# Fitting a minibinder to the surface of an RlpA-like barrel

How does a small protein grip a surface where greasy side chains sit among charged ones and exposed backbone? It has to cover the hydrophobic patches without stranding polar groups that would otherwise bond to water. That is the problem posed by this RlpA-like protein double-psi beta-barrel domain-containing protein.

Target sequence: MAFTPACQVKTAQGVPVGGVASWYDATKNNAWYTRGGNRMYAAVGTFRWGDTPYRIKVCRADDLSECIVVTVTDYCGRCHKDLKRKWTRQSRNMDLSPQAFSKLRGLHLGVVQVIITDWDDIRP

Starting 89-residue minibinder: GNKKLLLVRFLNKGKTLQLWALVKRDKKTGLYDLNIQVMRIDIDDPTLPPLLEEERKGITKEEVKKEIRKAAKKYKGDEKKVEELIKKI

Structure prediction before any mutation:
Amino acid sequence: MAFTPACQVKTAQGVPVGGVASWYDATKNNAWYTRGGNRMYAAVGTFRWGDTPYRIKVCRADDLSECIVVTVTDYCGRCHKDLKRKWTRQSRNMDLSPQAFSKLRGLHLGVVQVIITDWDDIRP
Amino acid sequence: GNKKLLLVRFLNKGKTLQLWALVKRDKKTGLYDLNIQVMRIDIDDPTLPPLLEEERKGITKEEVKKEIRKAAKKYKGDEKKVEELIKKI
Repeated sequence: MAFTPACQVKTAQGVPVGGVASWYDATKNNAWYTRGGNRMYAAVGTFRWGDTPYRIKVCRADDLSECIVVTVTDYCGRCHKDLKRKWTRQSRNMDLSPQAFSKLRGLHLGVVQVIITDWDDIRP
Repeated sequence: GNKKLLLVRFLNKGKTLQLWALVKRDKKTGLYDLNIQVMRIDIDDPTLPPLLEEERKGITKEEVKKEIRKAAKKYKGDEKKVEELIKKI
């Protein structure tokens, strides 16, 4: 067998545990979760409209002492497409809010390699 | 609860590699599901794809340990660090 779809390790919610995060600013779209003042949010490829938001702990892959907790509240279309195809350098597993991303890496750098280290019953 | 994420980092040919293993135990059967990934870690190139992604389902605890050792050996991982990782299973 010369080819097989990549088998990614995923959370219970279907998010790849290891991946690359980018950032986006949902406040321009007046998303329902940002109306409540939540600045630590994320979008993933498996979040469907109507799903209950949930929290994940996200760490820098190169420095596991640098972690944040974010609330998944939104759908990432790019991330969704990446679940269905072979991993490439353009692949993303999440989009983080600017507040969340900036705690891991400078916004101007655009992307950061991450590991999700917890996804069950996370408290702030 | 039933899930443990285990990480070890090592050098291979001057590059930092990271093995992580997600180990889930099924309380009803006592058997395990194992997911392993070996990643390249480069702060200046964070989009590198994984070098290895494997999944085994319904295996014994000893098979979990064997698969982790095998993955680490493939990339010349530090045996001491690997055995310390395995103790957490």

Every structure and outcome here is computed, and none has been confirmed by experiment.

The binder's strands initially lie against target V9, V17, I115 and W119, while its loop after strand 3 reaches target W87, R89 and R105. Each step mutates the current lead, beginning with this design. Mutations always belong to the binder.

## R40P/T47S/E53S

When R40P/T47S/E53S is modeled, the complex is destabilized, with no reliable pose. In the lead, strand 3's R40 makes a backbone hydrogen bond to target Q113, T47 rests on target V20 and R89, and E53 touches target Q8. Proline lacks a backbone NH and could disrupt that bond, though the mutations are not tested separately.

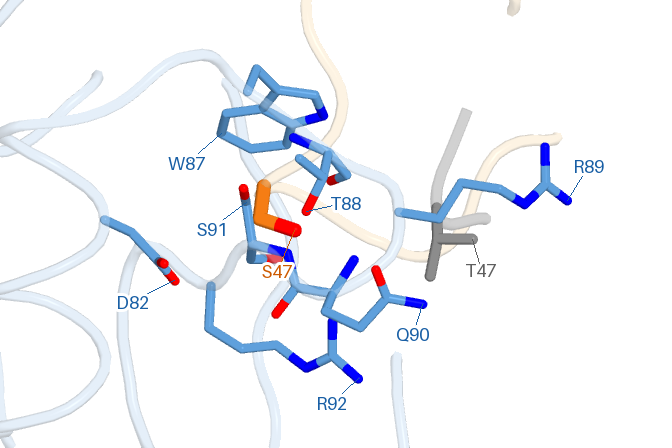
T47S overlaid on the lead's pose near target W87, R89 and R92, with the old side chain gray, the new one orange and target residues blue. Throughout, dashed lines are the polar contacts of just the one model drawn; the discussion ignores those that don't recur across predictions.

## D45E/P46F/L48A

The predicted effect of D45E/P46F/L48A is unfavorable for binding, and the docking becomes uncertain. In the lead's loop, D45 pairs with target R89, P46 sits against target V112 and Q113, and L48 only grazes the surface. A longer acid and the loss of a rigid proline may upset the loop's geometry.

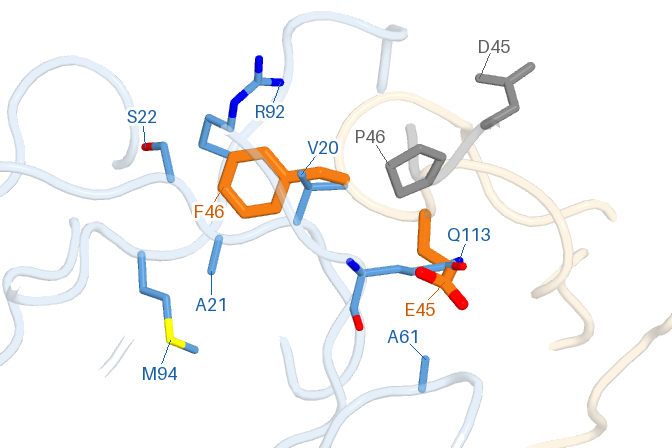
P46F and D45E overlaid on the lead's pose near target V20, R92 and Q113.

## W20K/A21S

The W20K/A21S variant is a weaker predicted binder than the current lead and has no dependable placement. On strand 2, W20 covers target V9, V17 and I115, while A21 makes no lasting contact. Lysine's charge is probably a poor match for that hydrophobic patch.

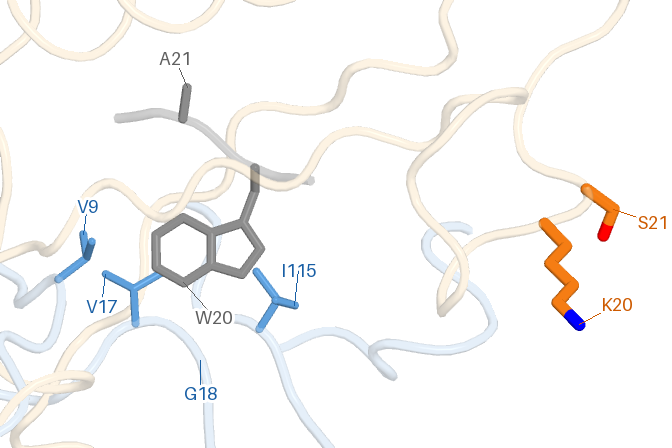
W20K and A21S overlaid on the lead's pose near target V9, V17 and I115.

## L22Q/I43Q

Modeling L22Q/I43Q destabilizes the complex and leaves its arrangement unclear. Strand 2's L22 normally nestles against target V9 and W119, where a polar amide may fit badly. Loop residue I43 bonds to target R105 through backbone, which glutamine could in principle also do.

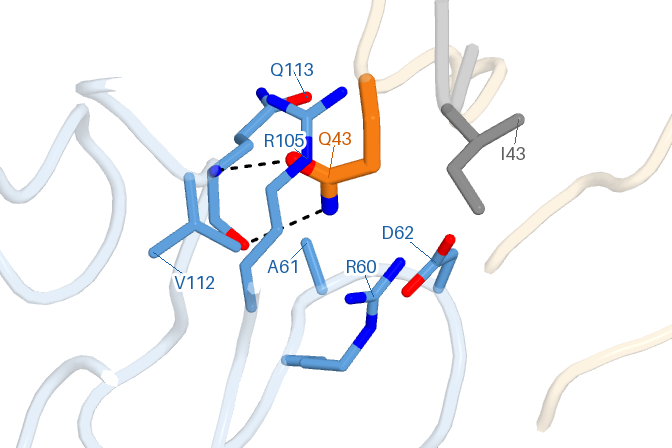
I43Q near target D62, R105 and Q113.

## I43K/T47Y/E53S

For I43K/T47Y/E53S, the computed effect on binding is favorable, and it becomes the current lead. K43 keeps the backbone bond to target R105. Y47 retains threonine's packing, extends it to target T88 and S91, and hydrogen-bonds to R92 and the backbone of R89 and S91. On strand 4, S53 gives up target Q8 and just brushes C7.

The pose also shifts. Binder L7 and R9 lose contacts around target D62 and L64, while K4 gains target W119 and D120, and L6 gains target V17. The gain cannot be assigned to tyrosine alone.

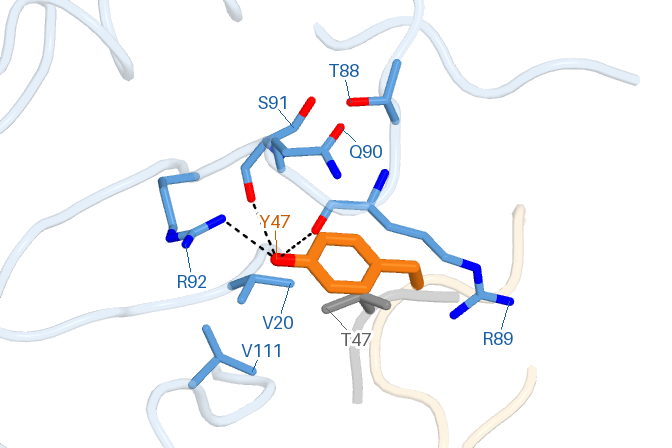
T47Y near target V20, R89, S91 and R92.

## L22A/Y47W

Set against the current lead, L22A/Y47W is expected to bind more weakly. A22 still touches target V9 but no longer reaches W119. W47 adds packing on target W87 and V111 and bonds to nearby backbone, but loses the hydrogen bond to R92. Either loss may outweigh the added contacts.

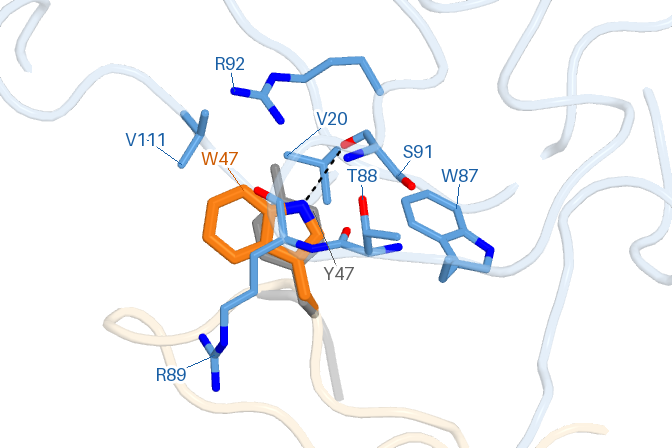
Y47W near target W87, R89, R92 and V111.

## K4M/K27E

When K4M/K27E is modeled, the complex is stabilized, and both mutations carry forward. On strand 1, methionine trades lysine's salt bridges with target D118 and D120 for packing on T11 and A12, while keeping W119. A flexible nonpolar chain plausibly suits this spot. Loop position 27 has no steady contact before or after, though its charge reversal could contribute.

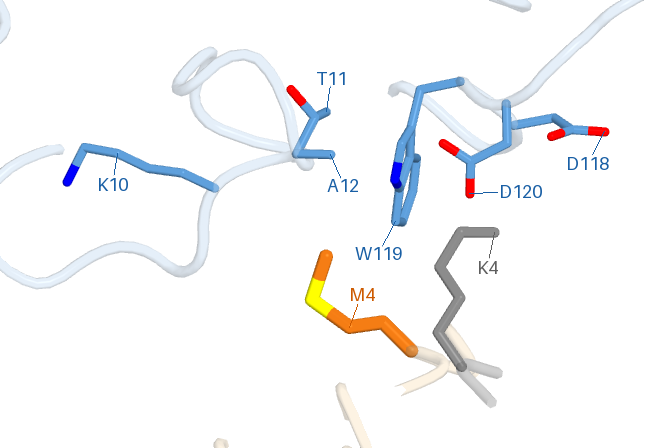
K4M near target T11, A12, W119 and D120.

## Q18F/Q37L/P49L

The predicted effect of Q18F/Q37L/P49L is strongly unfavorable, with no trustworthy pose. In the lead, strand 2's Q18 hydrogen-bonds to the backbone of target A61, strand 3's Q37 bonds to target Q8, and loop residue P49 lies on the target's N-terminus. The replacement side chains cannot form hydrogen bonds, a likely cost.

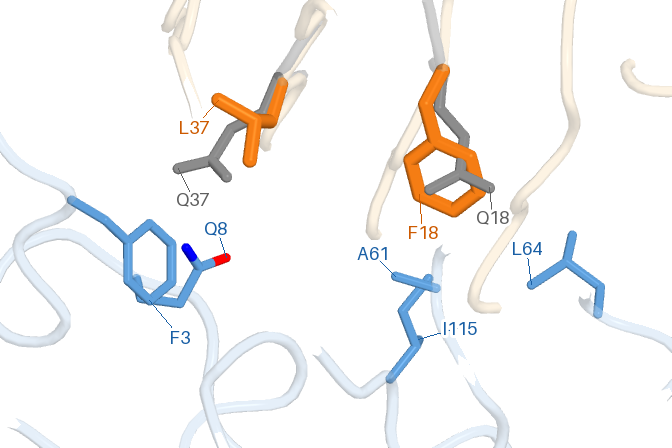
Q37L and Q18F overlaid on the lead's pose near target Q8, A61 and L64.

## Q37K/P49I

The Q37K/P49I variant is a much weaker predicted binder than the current lead, again without a settled pose. Lysine can donate hydrogen bonds, but its charge and reach may not suit the amide's place beside target Q8. Losing P49 could also loosen the loop.

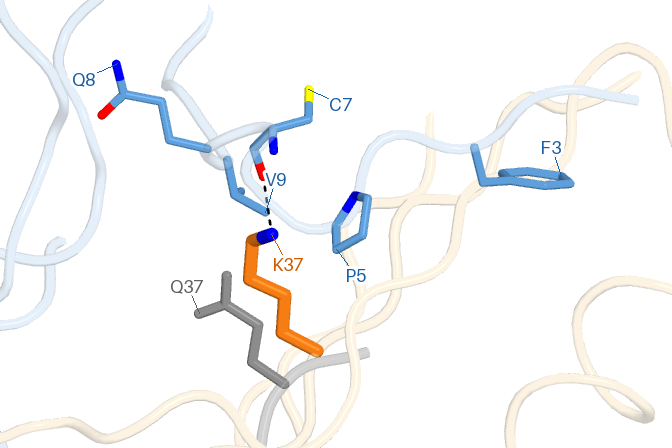
Q37K near target C7, Q8 and V9.

## L6I/Q18M/D44W

Modeling L6I/Q18M/D44W greatly destabilizes the complex and yields no clear docking. The mutations remove the side chains that bond to target A61 (Q18) and form a salt bridge with target R105 (D44). They also alter the shape of L6, which lies on target V17 and T117. The lost polar partners are plausible causes.

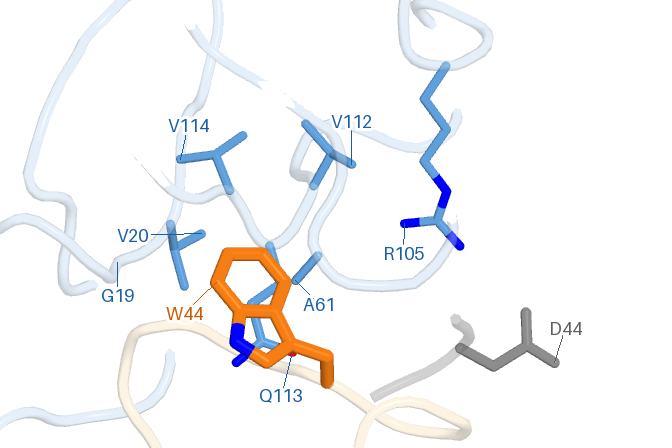
D44W overlaid on the lead's pose near target R105, V112 and Q113.

## F10L/P46T/Y47L

For F10L/P46T/Y47L, the computed effect is very unfavorable, and placement is unreliable. In the lead, strand 1's F10 covers target D62 and L64, and P46 meets target Q113. Leucine cannot reproduce Y47's side-chain hydrogen bonding around target R89, but reduced packing or loop rigidity may matter as much.

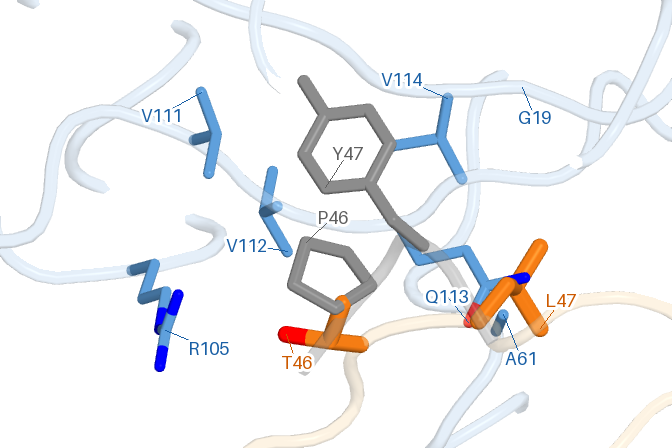
Y47L and P46T overlaid on the lead's pose near target R105, V111 and Q113.

## W20H/Y47T/E54L

The W20H/Y47T/E54L variant is a stronger predicted binder and takes over as the current lead. H20 keeps target I115 but drops G18. The restored T47 packs against and hydrogen-bonds to target R89, and strand 4's L54 newly skims target Q8.

Elsewhere, binder L6 reaches target W119, P46 reaches target V111, and R40 regains its backbone bond to target Q113. Binder M4 and V8 lose target T11 and L64, respectively. Smaller side chains may let the binder seat better, and the tyrosine proves dispensable here.

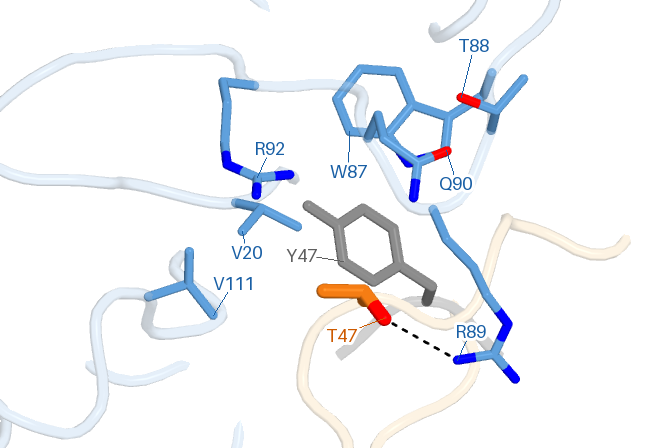
Y47T near target V20, W87, R89 and R92.

## M4K/R9M/N12D

When M4K/R9M/N12D is modeled, the complex is essentially unaffected, so the current lead stays. K4 exchanges packing on target A12 and W119 for a salt bridge with D120. Positions 9 and 12 remain without steady contacts, while binder M39 gains target Q113. This tempers the earlier case for methionine, as either residue seems workable at position 4.

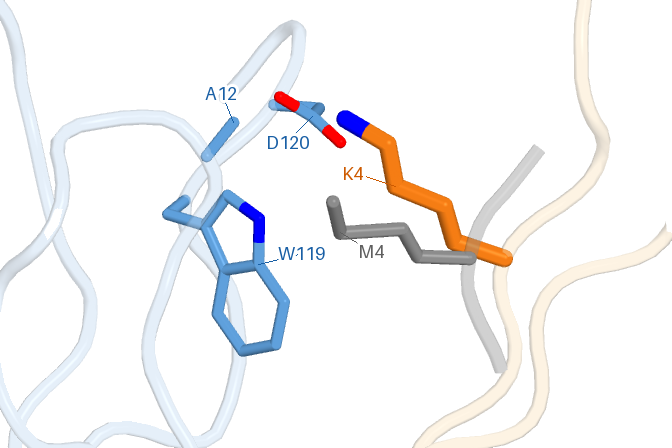
M4K near target A12, W119 and D120.

## Q37Y/I41M

The predicted effect of Q37Y/I41M is sharply unfavorable, leaving the pose unresolved. In this lead, Q37 bonds to the backbone of target A6 and lies against C7, while loop residue I41 rests on target A61 and D62. A rigid ring may not fit where the amide does, and methionine may pack differently from branched isoleucine.

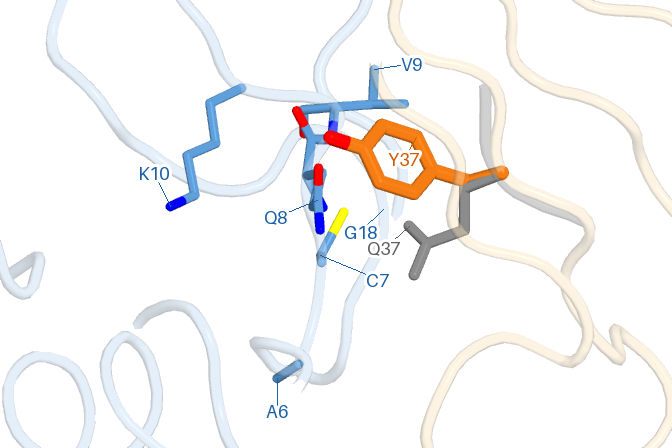
Q37Y overlaid on the lead's pose near target A6, C7 and Q8.

## L6I/N35D/L54D

Against the current lead, L6I/N35D/L54D is expected to bind far more weakly. I6 keeps target W119 but swaps V17 for T117. On strand 3, D35 loses asparagine's hydrogen bond to the backbone of target Q8 and its packing on Q8 and V9. D54 loses its faint touch, and binder Q37 slips off target C7. Aspartate lacks asparagine's hydrogen-bond donor, which may explain the retreat from this segment.

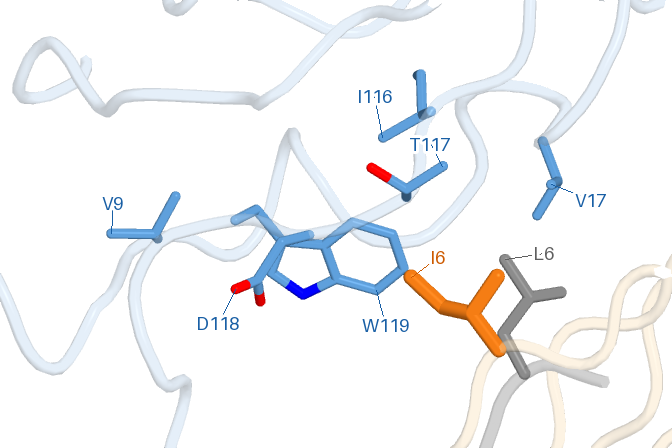
L6I near target V17, T117 and W119.

## R40K/L48K/P50V

Modeling R40K/L48K/P50V severely destabilizes the complex, with no convincing pose. R40's bond to target Q113 uses backbone, so lysine need not break it. However, K48 would put positive charge near target R89, which L48 lightly touches, and V50 removes the proline resting on target W87. Either could be costly.

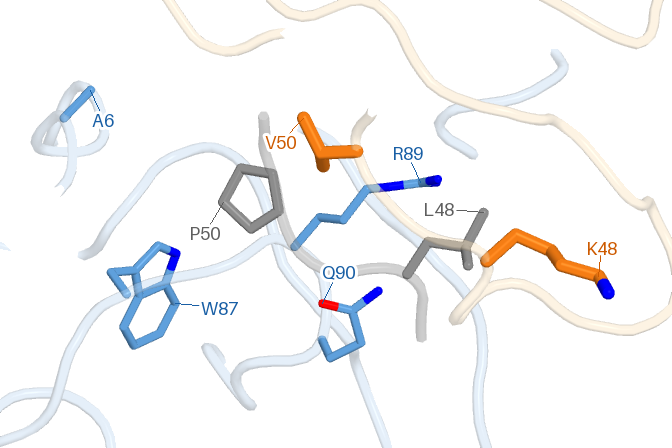
L48K and P50V near target W87, R89 and Q90.

## L11K/Q37F/I41V

For L11K/Q37F/I41V, the computed effect is heavily unfavorable, and no firm docking emerges. Loop residue L11 has no steady contact to lose. Phenylalanine cannot supply Q37's bond to target A6, and valine shortens the side chain lying on target A61 and D62. Every Q37 replacement fares much worse, although each has companion mutations.

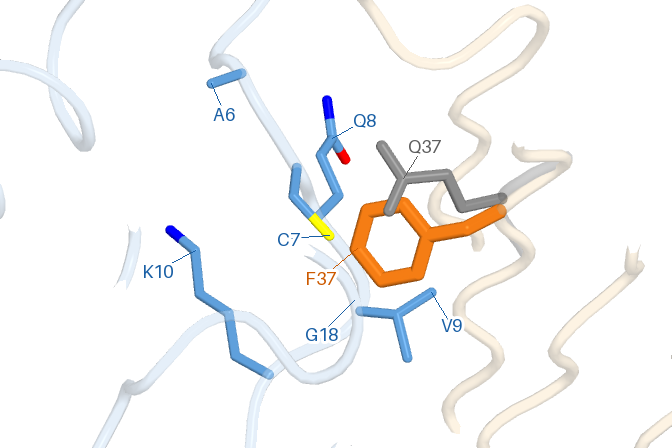
Q37F overlaid on the lead's pose near target A6, C7 and Q8.

## What the target wants

The best design overall comes from the W20H/Y47T/E54L step and differs from the start by K4M/W20H/K27E/I43K/E53S/E54L. It is predicted to bind far better, with a confidently modeled interface.

Final sequence: GNKMLLLVRFLNKGKTLQLHALVKRDEKTGLYDLNIQVMRIDKDDPTLPPLLSLERKGITKEEVKKEIRKAAKKYKGDEKKVEELIKKI

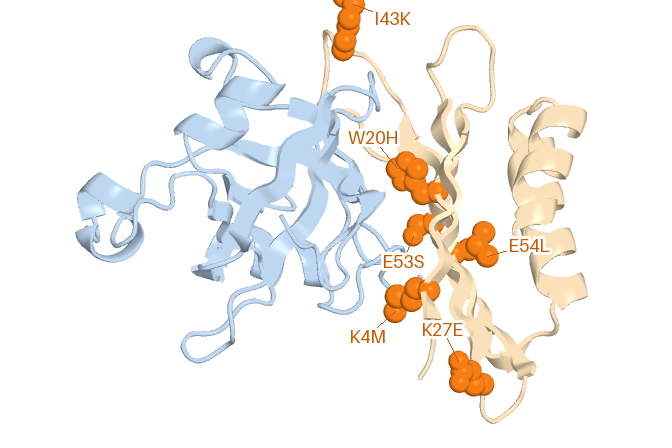
The final complex, with the target pale blue, the binder pale orange and side chains that differ from the start as orange spheres.

Since mutations come in groups, individual preferences are inferences. The predictions favor nonpolar binder side chains over target V17, I115 and W119, supplied by L6, V8 and L22, with a neutral ring such as histidine at position 20. Position 4 accepts methionine or lysine. They also favor keeping the amides Q18, N35 and Q37, which bond to target backbone at A61, Q8 and A6.

In the binder's loop, the preferred arrangement keeps backbone bonds from positions 40 and 43 to target Q113 and R105, and I41 against target A61 and D62. D45 and a hydroxyl-bearing T47 meet target R89, while P46, P49 and P50 provide packing and probably rigidity.

The models argue against replacing those amides or prolines, shrinking L22, or putting lysine at position 20 or 48. Extra hydrophobic bulk is no dependable route to better predicted binding, especially when it displaces a polar partner.